Mutating a nanobody against the regulatory protein Spx

The target is the regulatory protein Spx from Erysipelotrichales.

Target sequence: MVKIYTSPGSQSSRKAINWFKENNIPYNEKNIVSTPLEDSDILEIFKRSENGTEDFISTRSKVINETKVDIDSMSLNELMRFIKNNPTVLKRPIMIDDRRFQVGYNAEEIRSFIPR

Starting nanobody: QLQLVESGGGLVQPGGSLRLSCEASGFTFSLAFMGWYRQAPGKQRELVAFITSDDSTDYADSVKGRFTISRDNAKNTVYLQMNSLRPEDTAIYYCAALFGGDSRIRFYWGKGTPVTVSS

Backbone model:
Amino acid sequence: MVKIYTSPGSQSSRKAINWFKENNIPYNEKNIVSTPLEDSDILEIFKRSENGTEDFISTRSKVINETKVDIDSMSLNELMRFIKNNPTVLKRPIMIDDRRFQVGYNAEEIRSFIPR
Amino acid sequence: QLQLVESGGGLVQPGGSLRLSCEASGFTFSLAFMGWYRQAPGKQRELVAFITSDDSTDYADSVKGRFTISRDNAKNTVYLQMNSLRPEDTAIYYCAALFGGDSRIRFYWGKGTPVTVSS
Repeated sequence: MVKIYTSPGSQSSRKAINWFKENNIPYNEKNIVSTPLEDSDILEIFKRSENGTEDFISTRSKVINETKVDIDSMSLNELMRFIKNNPTVLKRPIMIDDRRFQVGYNAEEIRSFIPR
Repeated sequence: QLQLVESGGGLVQPGGSLRLSCEASGFTFSLAFMGWYRQAPGKQRELVAFITSDDSTDYADSVKGRFTISRDNAKNTVYLQMNSLRPEDTAIYYCAALFGGDSRIRFYWGKGTPVTVSS
């Protein structure tokens, strides 16, 4: 089952969801604005992000631009709390299953989610 | 400079056991999240086991109940106890550390230790 982290203001999230619907691929959507992230959500993103925060943190997010916070100076536990309190710092969508991890919408790469 | 040195790999019969070790240096080990990943020939690297700085653990479904990750902060070492080994566990096993180095939180990788499960 593919888990998809989305937000209402993300056109890329809408494109990804529509793609899964059109291809009849089962998914569980989590709206990161309306539903609090759990520690397990953030740890799953951490475990899959081989290039670290570059893979999933949006440096263009409002909270980063307005507060000038340096996320790379945080401890890992501080970063987890920061993301829980400011979920829109995450890039969107984030799509995860047992084998695959994709951040953002890419029409070519998303095809990897087609079942064999 | 950050270093991760894996050991304990080798050839083992199906049903056998191995214990992998990864000695770490060059960072504050107790603050890092640690993991074991594996890569079989022709496949993508995959998570096997993960342990946080607070000793919370998580495992790939394929190894649950057979593998145990643990850490010893006094020795700067993370372990992977692998029991009931199967041929599909054959891979190069990599130690990984998630840690904020000089300027960015990212993974750092060891060179890997090969494990072969074969009769």

All structures and mutation effects described here come from computational prediction, and none has been measured.

The first trial applies D55→G and L98→I to the starting nanobody, our initial baseline, and is predicted to destabilize the complex. In CDR3, L98 rests against target F46 and L76, whereas isoleucine keeps only L76. A backbone hydrogen bond between binder I105 and target T53 also disappears. CDR2 position 55 has no consistent contact either way, so position 98 is the likelier cause. Both mutations are dropped.

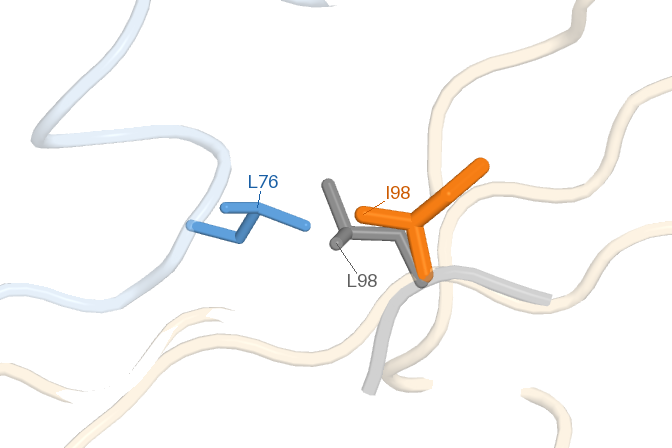
L98→I beside target L76, with the old binder laid onto the new pose, the old side chain gray, the new one orange and the target blue. The close-ups each come from a single predicted structure, whose polar contacts are dashed; only those that persist from model to model count as bonds in the text.

Next, R104→H and R106→E in CDR3 are expected to make a much weaker binder. R104 grazes target T53, E54 and D72, and R106 grazes target N51 and G52, but the variant cannot be placed reliably. Losing positive charge beside an acidic surface is a plausible cause. The baseline stands.

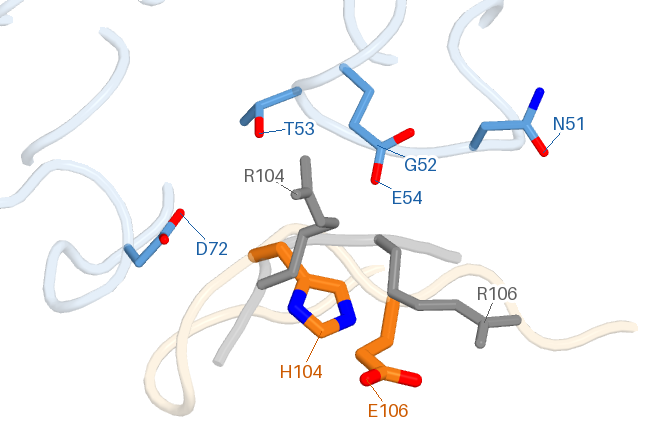
R104→H and R106→E with target N51, G52, T53, E54 and D72.

F107→W, alone in CDR3, is predicted to stabilize the complex. Phenylalanine lies against target K47, S49 and E50. Tryptophan keeps the E50 contact and hydrogen bonds to the backbone of target F46, probably benefiting from a ring NH that phenylalanine lacks. Binder R104 and I105 also gain hydrogen bonds to target N51 and D72, respectively. This becomes the baseline.

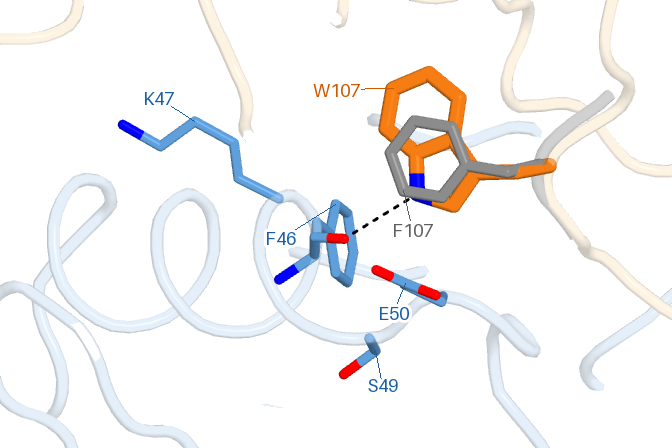
F107→W with target F46, K47, S49 and E50.

With A32→R in CDR1 and I105→N in CDR3, the nanobody is expected to be a far weaker binder. A32 only brushes target L76, while I105 nestles against target T53, D72 and L76 and forms backbone hydrogen bonds. No dependable pose emerges, but polar side chains may suit the greasy surroundings of L76 poorly. Neither is kept.

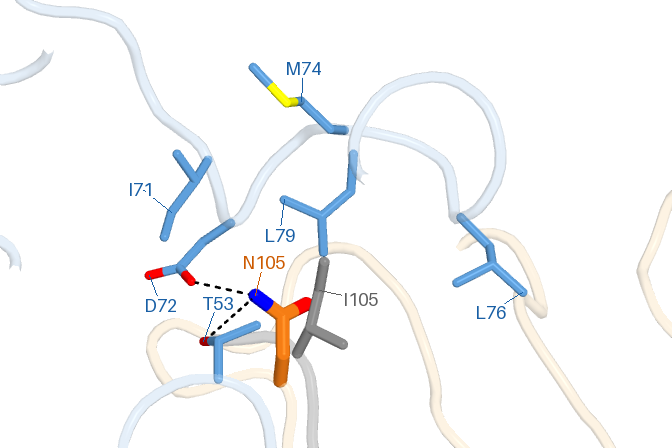
I105→N with target T53, I71, D72, M74, L76 and L79.

G100→S in CDR3 leaves predicted stability about the same. Glycine skims target D72, and serine hydrogen bonds to that residue's backbone. Such a bond may merely replace one made with water. The baseline keeps glycine.

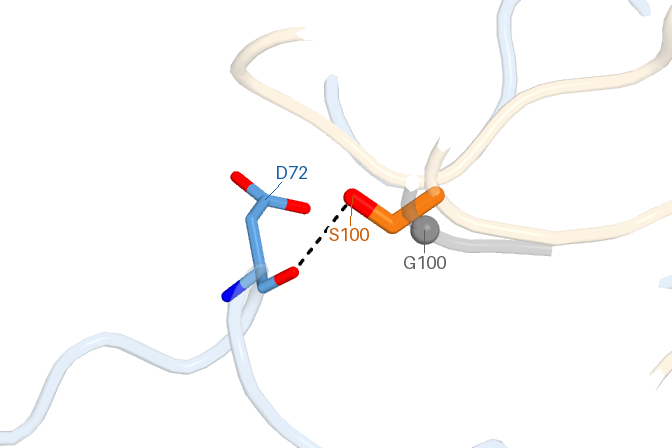
G100→S beside target D72.

Pairing A32→L with F99→I is predicted to destabilize the complex greatly. Position 32 loses its light touch on target L76, and CDR3 position 99 acquires one. Elsewhere the binder gains contacts with target M74 and L79, but loses its hydrogen bonds to target N51 and D72, and binder F50 leaves target L43. This suggests an unfavorable shift in seating, and the pair is discarded.

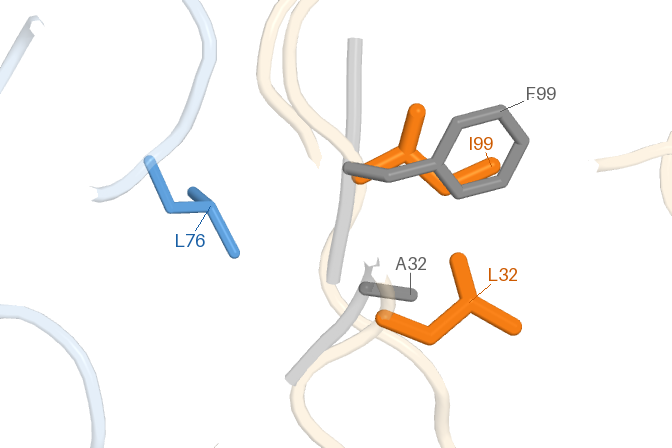
F99→I and A32→L around target L76.

A32→L returns with F50→Y in CDR2, and a much weaker binder is expected. F50 sits against target L43 and K47, while the variant has no trustworthy pose. Leucine may crowd position 32, or the tyrosine hydroxyl may fit badly, but the trial cannot separate the two. The baseline is unchanged.

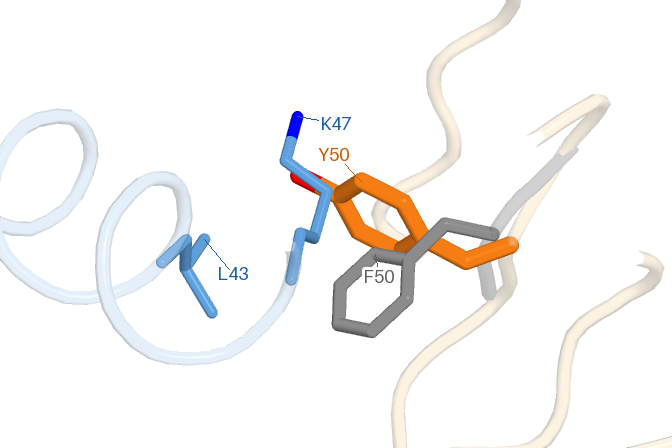
F50→Y with target L43 and K47, the variant laid onto the earlier design's pose.

On its own, F50→W is predicted to destabilize the complex. Tryptophan still meets target L43 and K47, but binder T52 leaves L43, and hydrogen bonds to target N51 and D72 give way to one with target M74. The larger ring seems to nudge the rest of the interface, so phenylalanine stays.

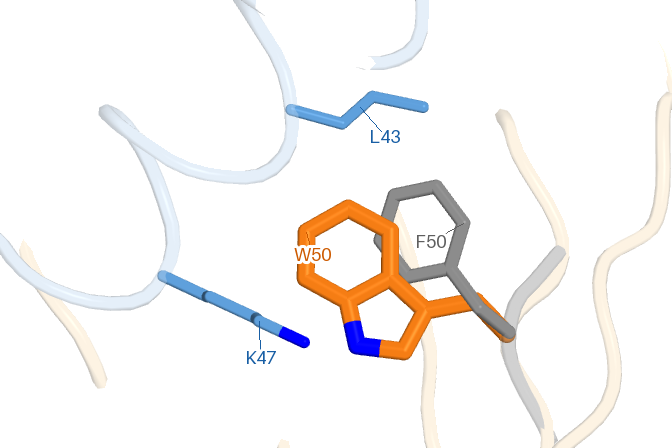
F50→W with target L43 and K47, the old binder laid onto the new pose.

The variant carrying F99→T and W107→R is expected to be a stronger binder. Arginine preserves tryptophan's contacts with target F46 and E50 and adds hydrogen bonds to the backbone of target S49 and N51. A flexible hydrogen bond donor plausibly suits that loop's carbonyls. T99 lightly touches target L76, where F99 had no lasting contact. The binder also gains contacts with target M74 and L79, although its F50 and T52 leave target L43. Credit cannot be divided, and both mutations enter the baseline.

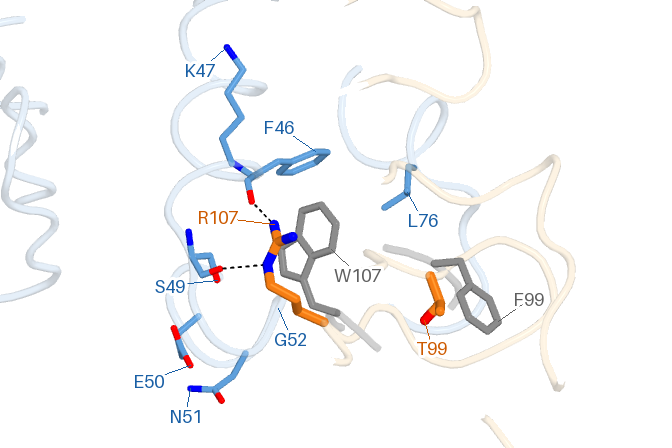
W107→R and F99→T with target F46, S49, E50, N51 and L76.

Together, D54→E, G100→S and R107→W are predicted to stabilize the complex further. In CDR2, binder E54 hydrogen bonds to target N77, which aspartate only brushed. Position 100 moves its faint contact from target M74, S75 and L76 to target D72. Tryptophan gives up arginine's extra bonds but holds target F46 and E50. Binder R104 forms a salt bridge with target E54 and binder F50 regains target L43, while the recent M74 and L79 contacts on the target fade. No mutation is isolated here, and all three join T99 in the baseline.

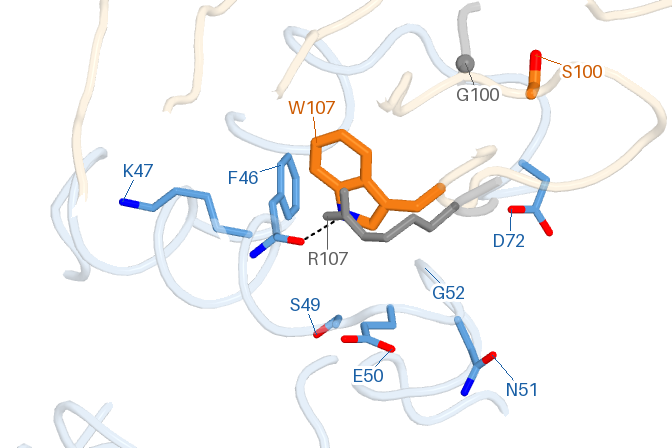
R107→W and G100→S with target F46, S49, E50, N51 and D72.

In CDR1, L31→W with F33→V is expected to give a far weaker binder. L31 just reaches target L76, but F33 covers a hydrophobic patch of target L43, F46, L76 and M80. The variant's placement is uncertain. Valine is probably too small to replace the ring, though the added tryptophan could also interfere. Both are rejected.

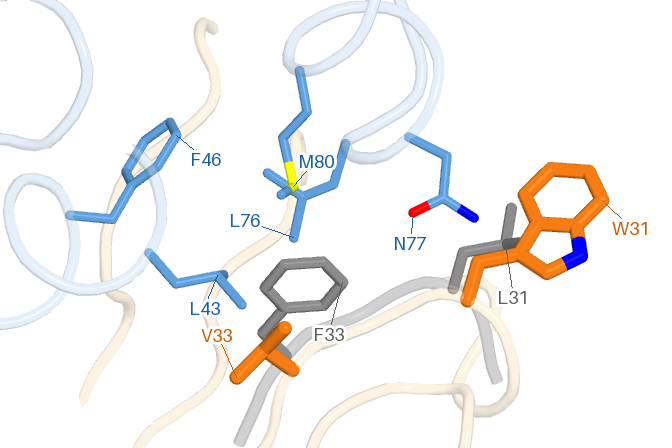
F33→V and L31→W with target L43, F46, L76, N77 and M80.

The CDR2 mutations T52→Y and E54→T are predicted to destabilize the complex severely. Tyrosine presses on target L43, which threonine hardly reached, but binder F50 loses L43 and binder F33 loses target F46. Binder T54 also fails to keep the bond to target N77. The new ring may displace more useful contacts, and the baseline holds.

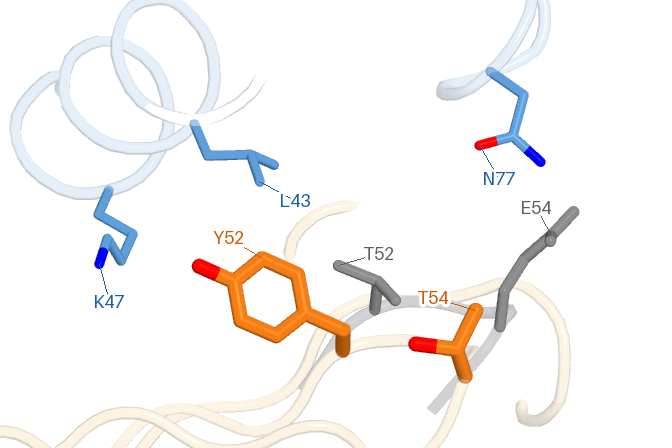
Binder T52→Y and E54→T with target L43, K47 and N77.

Combining binder E54→D, S56→D and S100→N yields about the same expected binding strength. Aspartate maintains the hydrogen bond to target N77, position 56 remains without a regular partner, and asparagine turns a glancing contact with target D72 into a hydrogen bond to its backbone. These sites appear to tolerate such polar exchanges, and none is adopted.

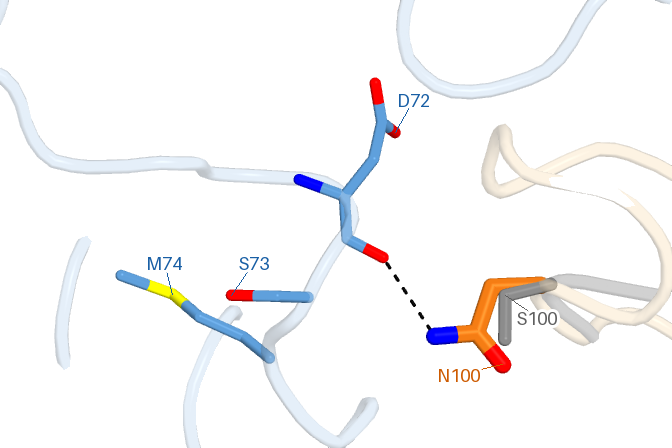
S100→N with target D72, S73 and M74.

S53→Q in CDR2 is expected to make a weaker binder. Serine and glutamine both make only marginal contact with target N77, so the contacts do not explain the result. Serine is retained.

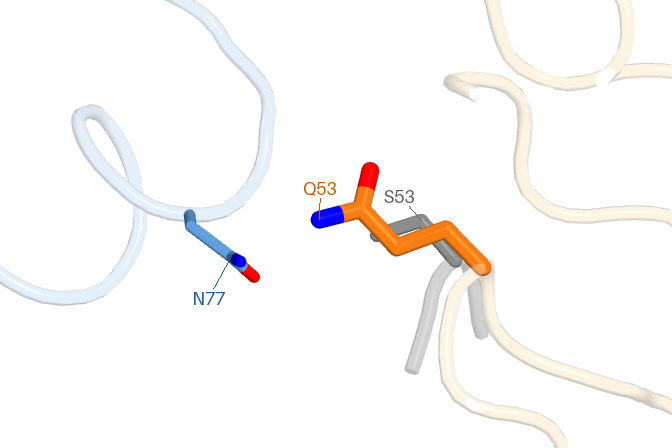
S53→Q beside target N77.

A trial of L98→I with I105→N is predicted to destabilize the complex. This time I98 retains both target F46 and L76, whereas N105 loses isoleucine's hold on target T53, D72 and L76. Binder R104 also loses its salt bridge, and added contacts from binder W107 apparently do not compensate. Position 105 is the likelier cause, and neither mutation is kept.

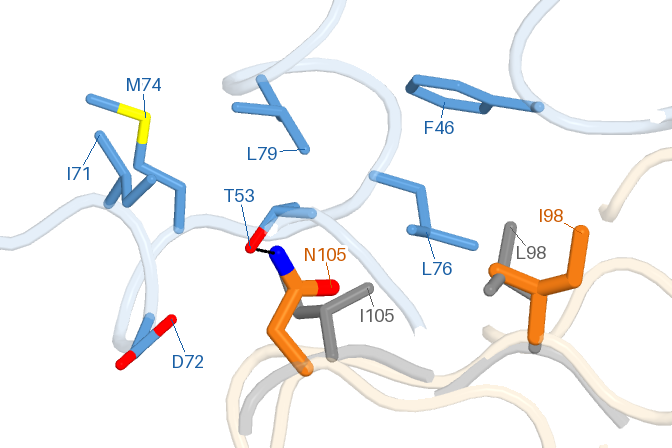
I105→N and L98→I with target F46, T53, D72 and L76.

A32→L, F50→D and R104→Y are expected to produce a much weaker binder. Without a reliable pose, only the old contacts offer clues. The mutations add bulk near target L76, replace the ring against target L43 and K47 with a charge, and remove the salt bridge to target E54. Any of these could contribute, and all are set aside.

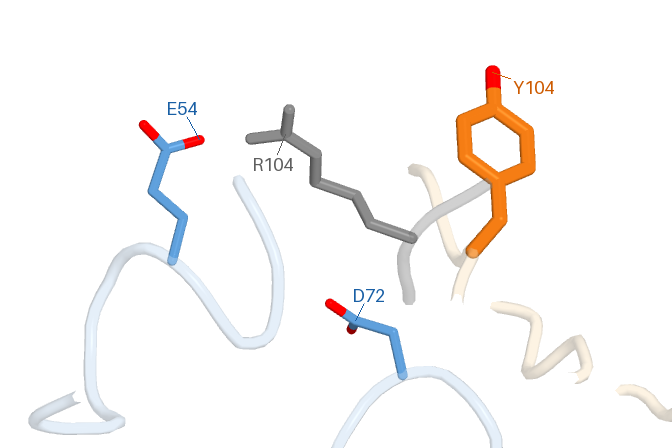
R104→Y with target E54 and D72, the variant laid onto the earlier design's pose.

S53→Q paired with R106→S is predicted to destabilize the complex. Position 53 still grazes target N77, and S106 skims target E50 as well as arginine's partners, N51 and G52. These faint contacts explain little. Since S53→Q is unfavorable alone, the effect of R106→S is unclear. The baseline remains.

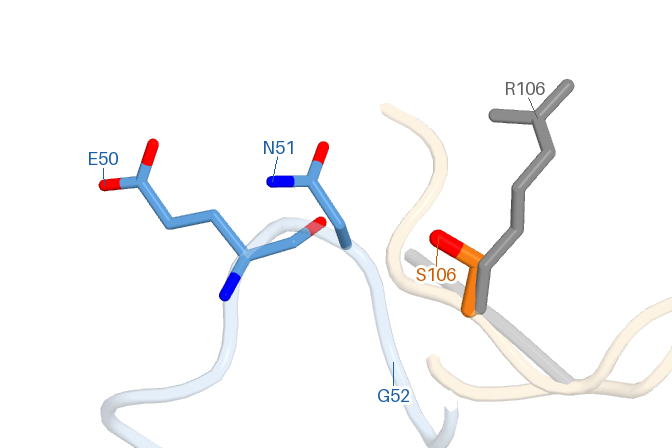
R106→S with target E50, N51 and G52.

The best design overall carries D54→E, F99→T, G100→S and F107→W. It is expected to be a much stronger binder than the starting nanobody, and its interface is predicted with confidence.

Final nanobody: QLQLVESGGGLVQPGGSLRLSCEASGFTFSLAFMGWYRQAPGKQRELVAFITSEDSTDYADSVKGRFTISRDNAKNTVYLQMNSLRPEDTAIYYCAALTSGDSRIRWYWGKGTPVTVSS

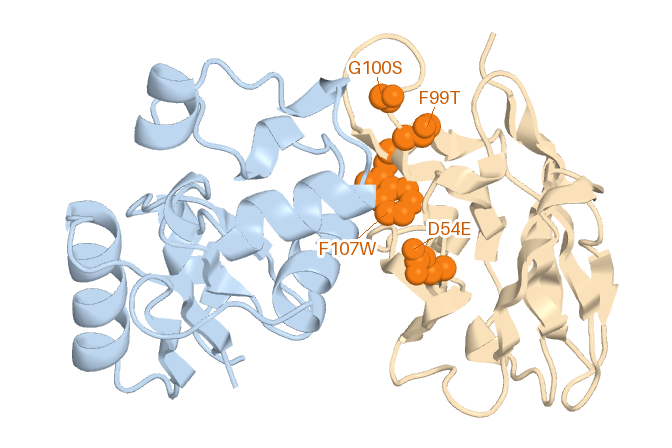
The whole final complex, with the target pale blue, the binder pale orange and the side chains that differ from the start as orange spheres.

Against this target, the predictions favor hydrophobic cover for the helical surface formed by target L43, F46, L76 and M80. The binder supplies it with phenylalanines at 33 and 50, leucine at 98 and isoleucine at 105, whose backbone also bonds to target T53 and D72. At binder position 107, they favor a large hydrogen bond donor, tryptophan or arginine, that reaches the backbone of target F46.

Polar partners surround that core: binder R104 pairs with target E54, and an acidic side chain at binder position 54 reaches target N77. Binder Y37, L47 and D58 engage target K47, and binder R45 pairs with target E50, though no trial tests these four. Binder position 100 accepts glycine, serine or asparagine.

The predictions argue against tryptophan at binder position 50 and glutamine at 53. With less certainty, because the mutations come in combinations, they also discourage bulk at 32 or 52, a small residue at 33, isoleucine at 98, a polar residue at 105 and loss of the positive charge at 104.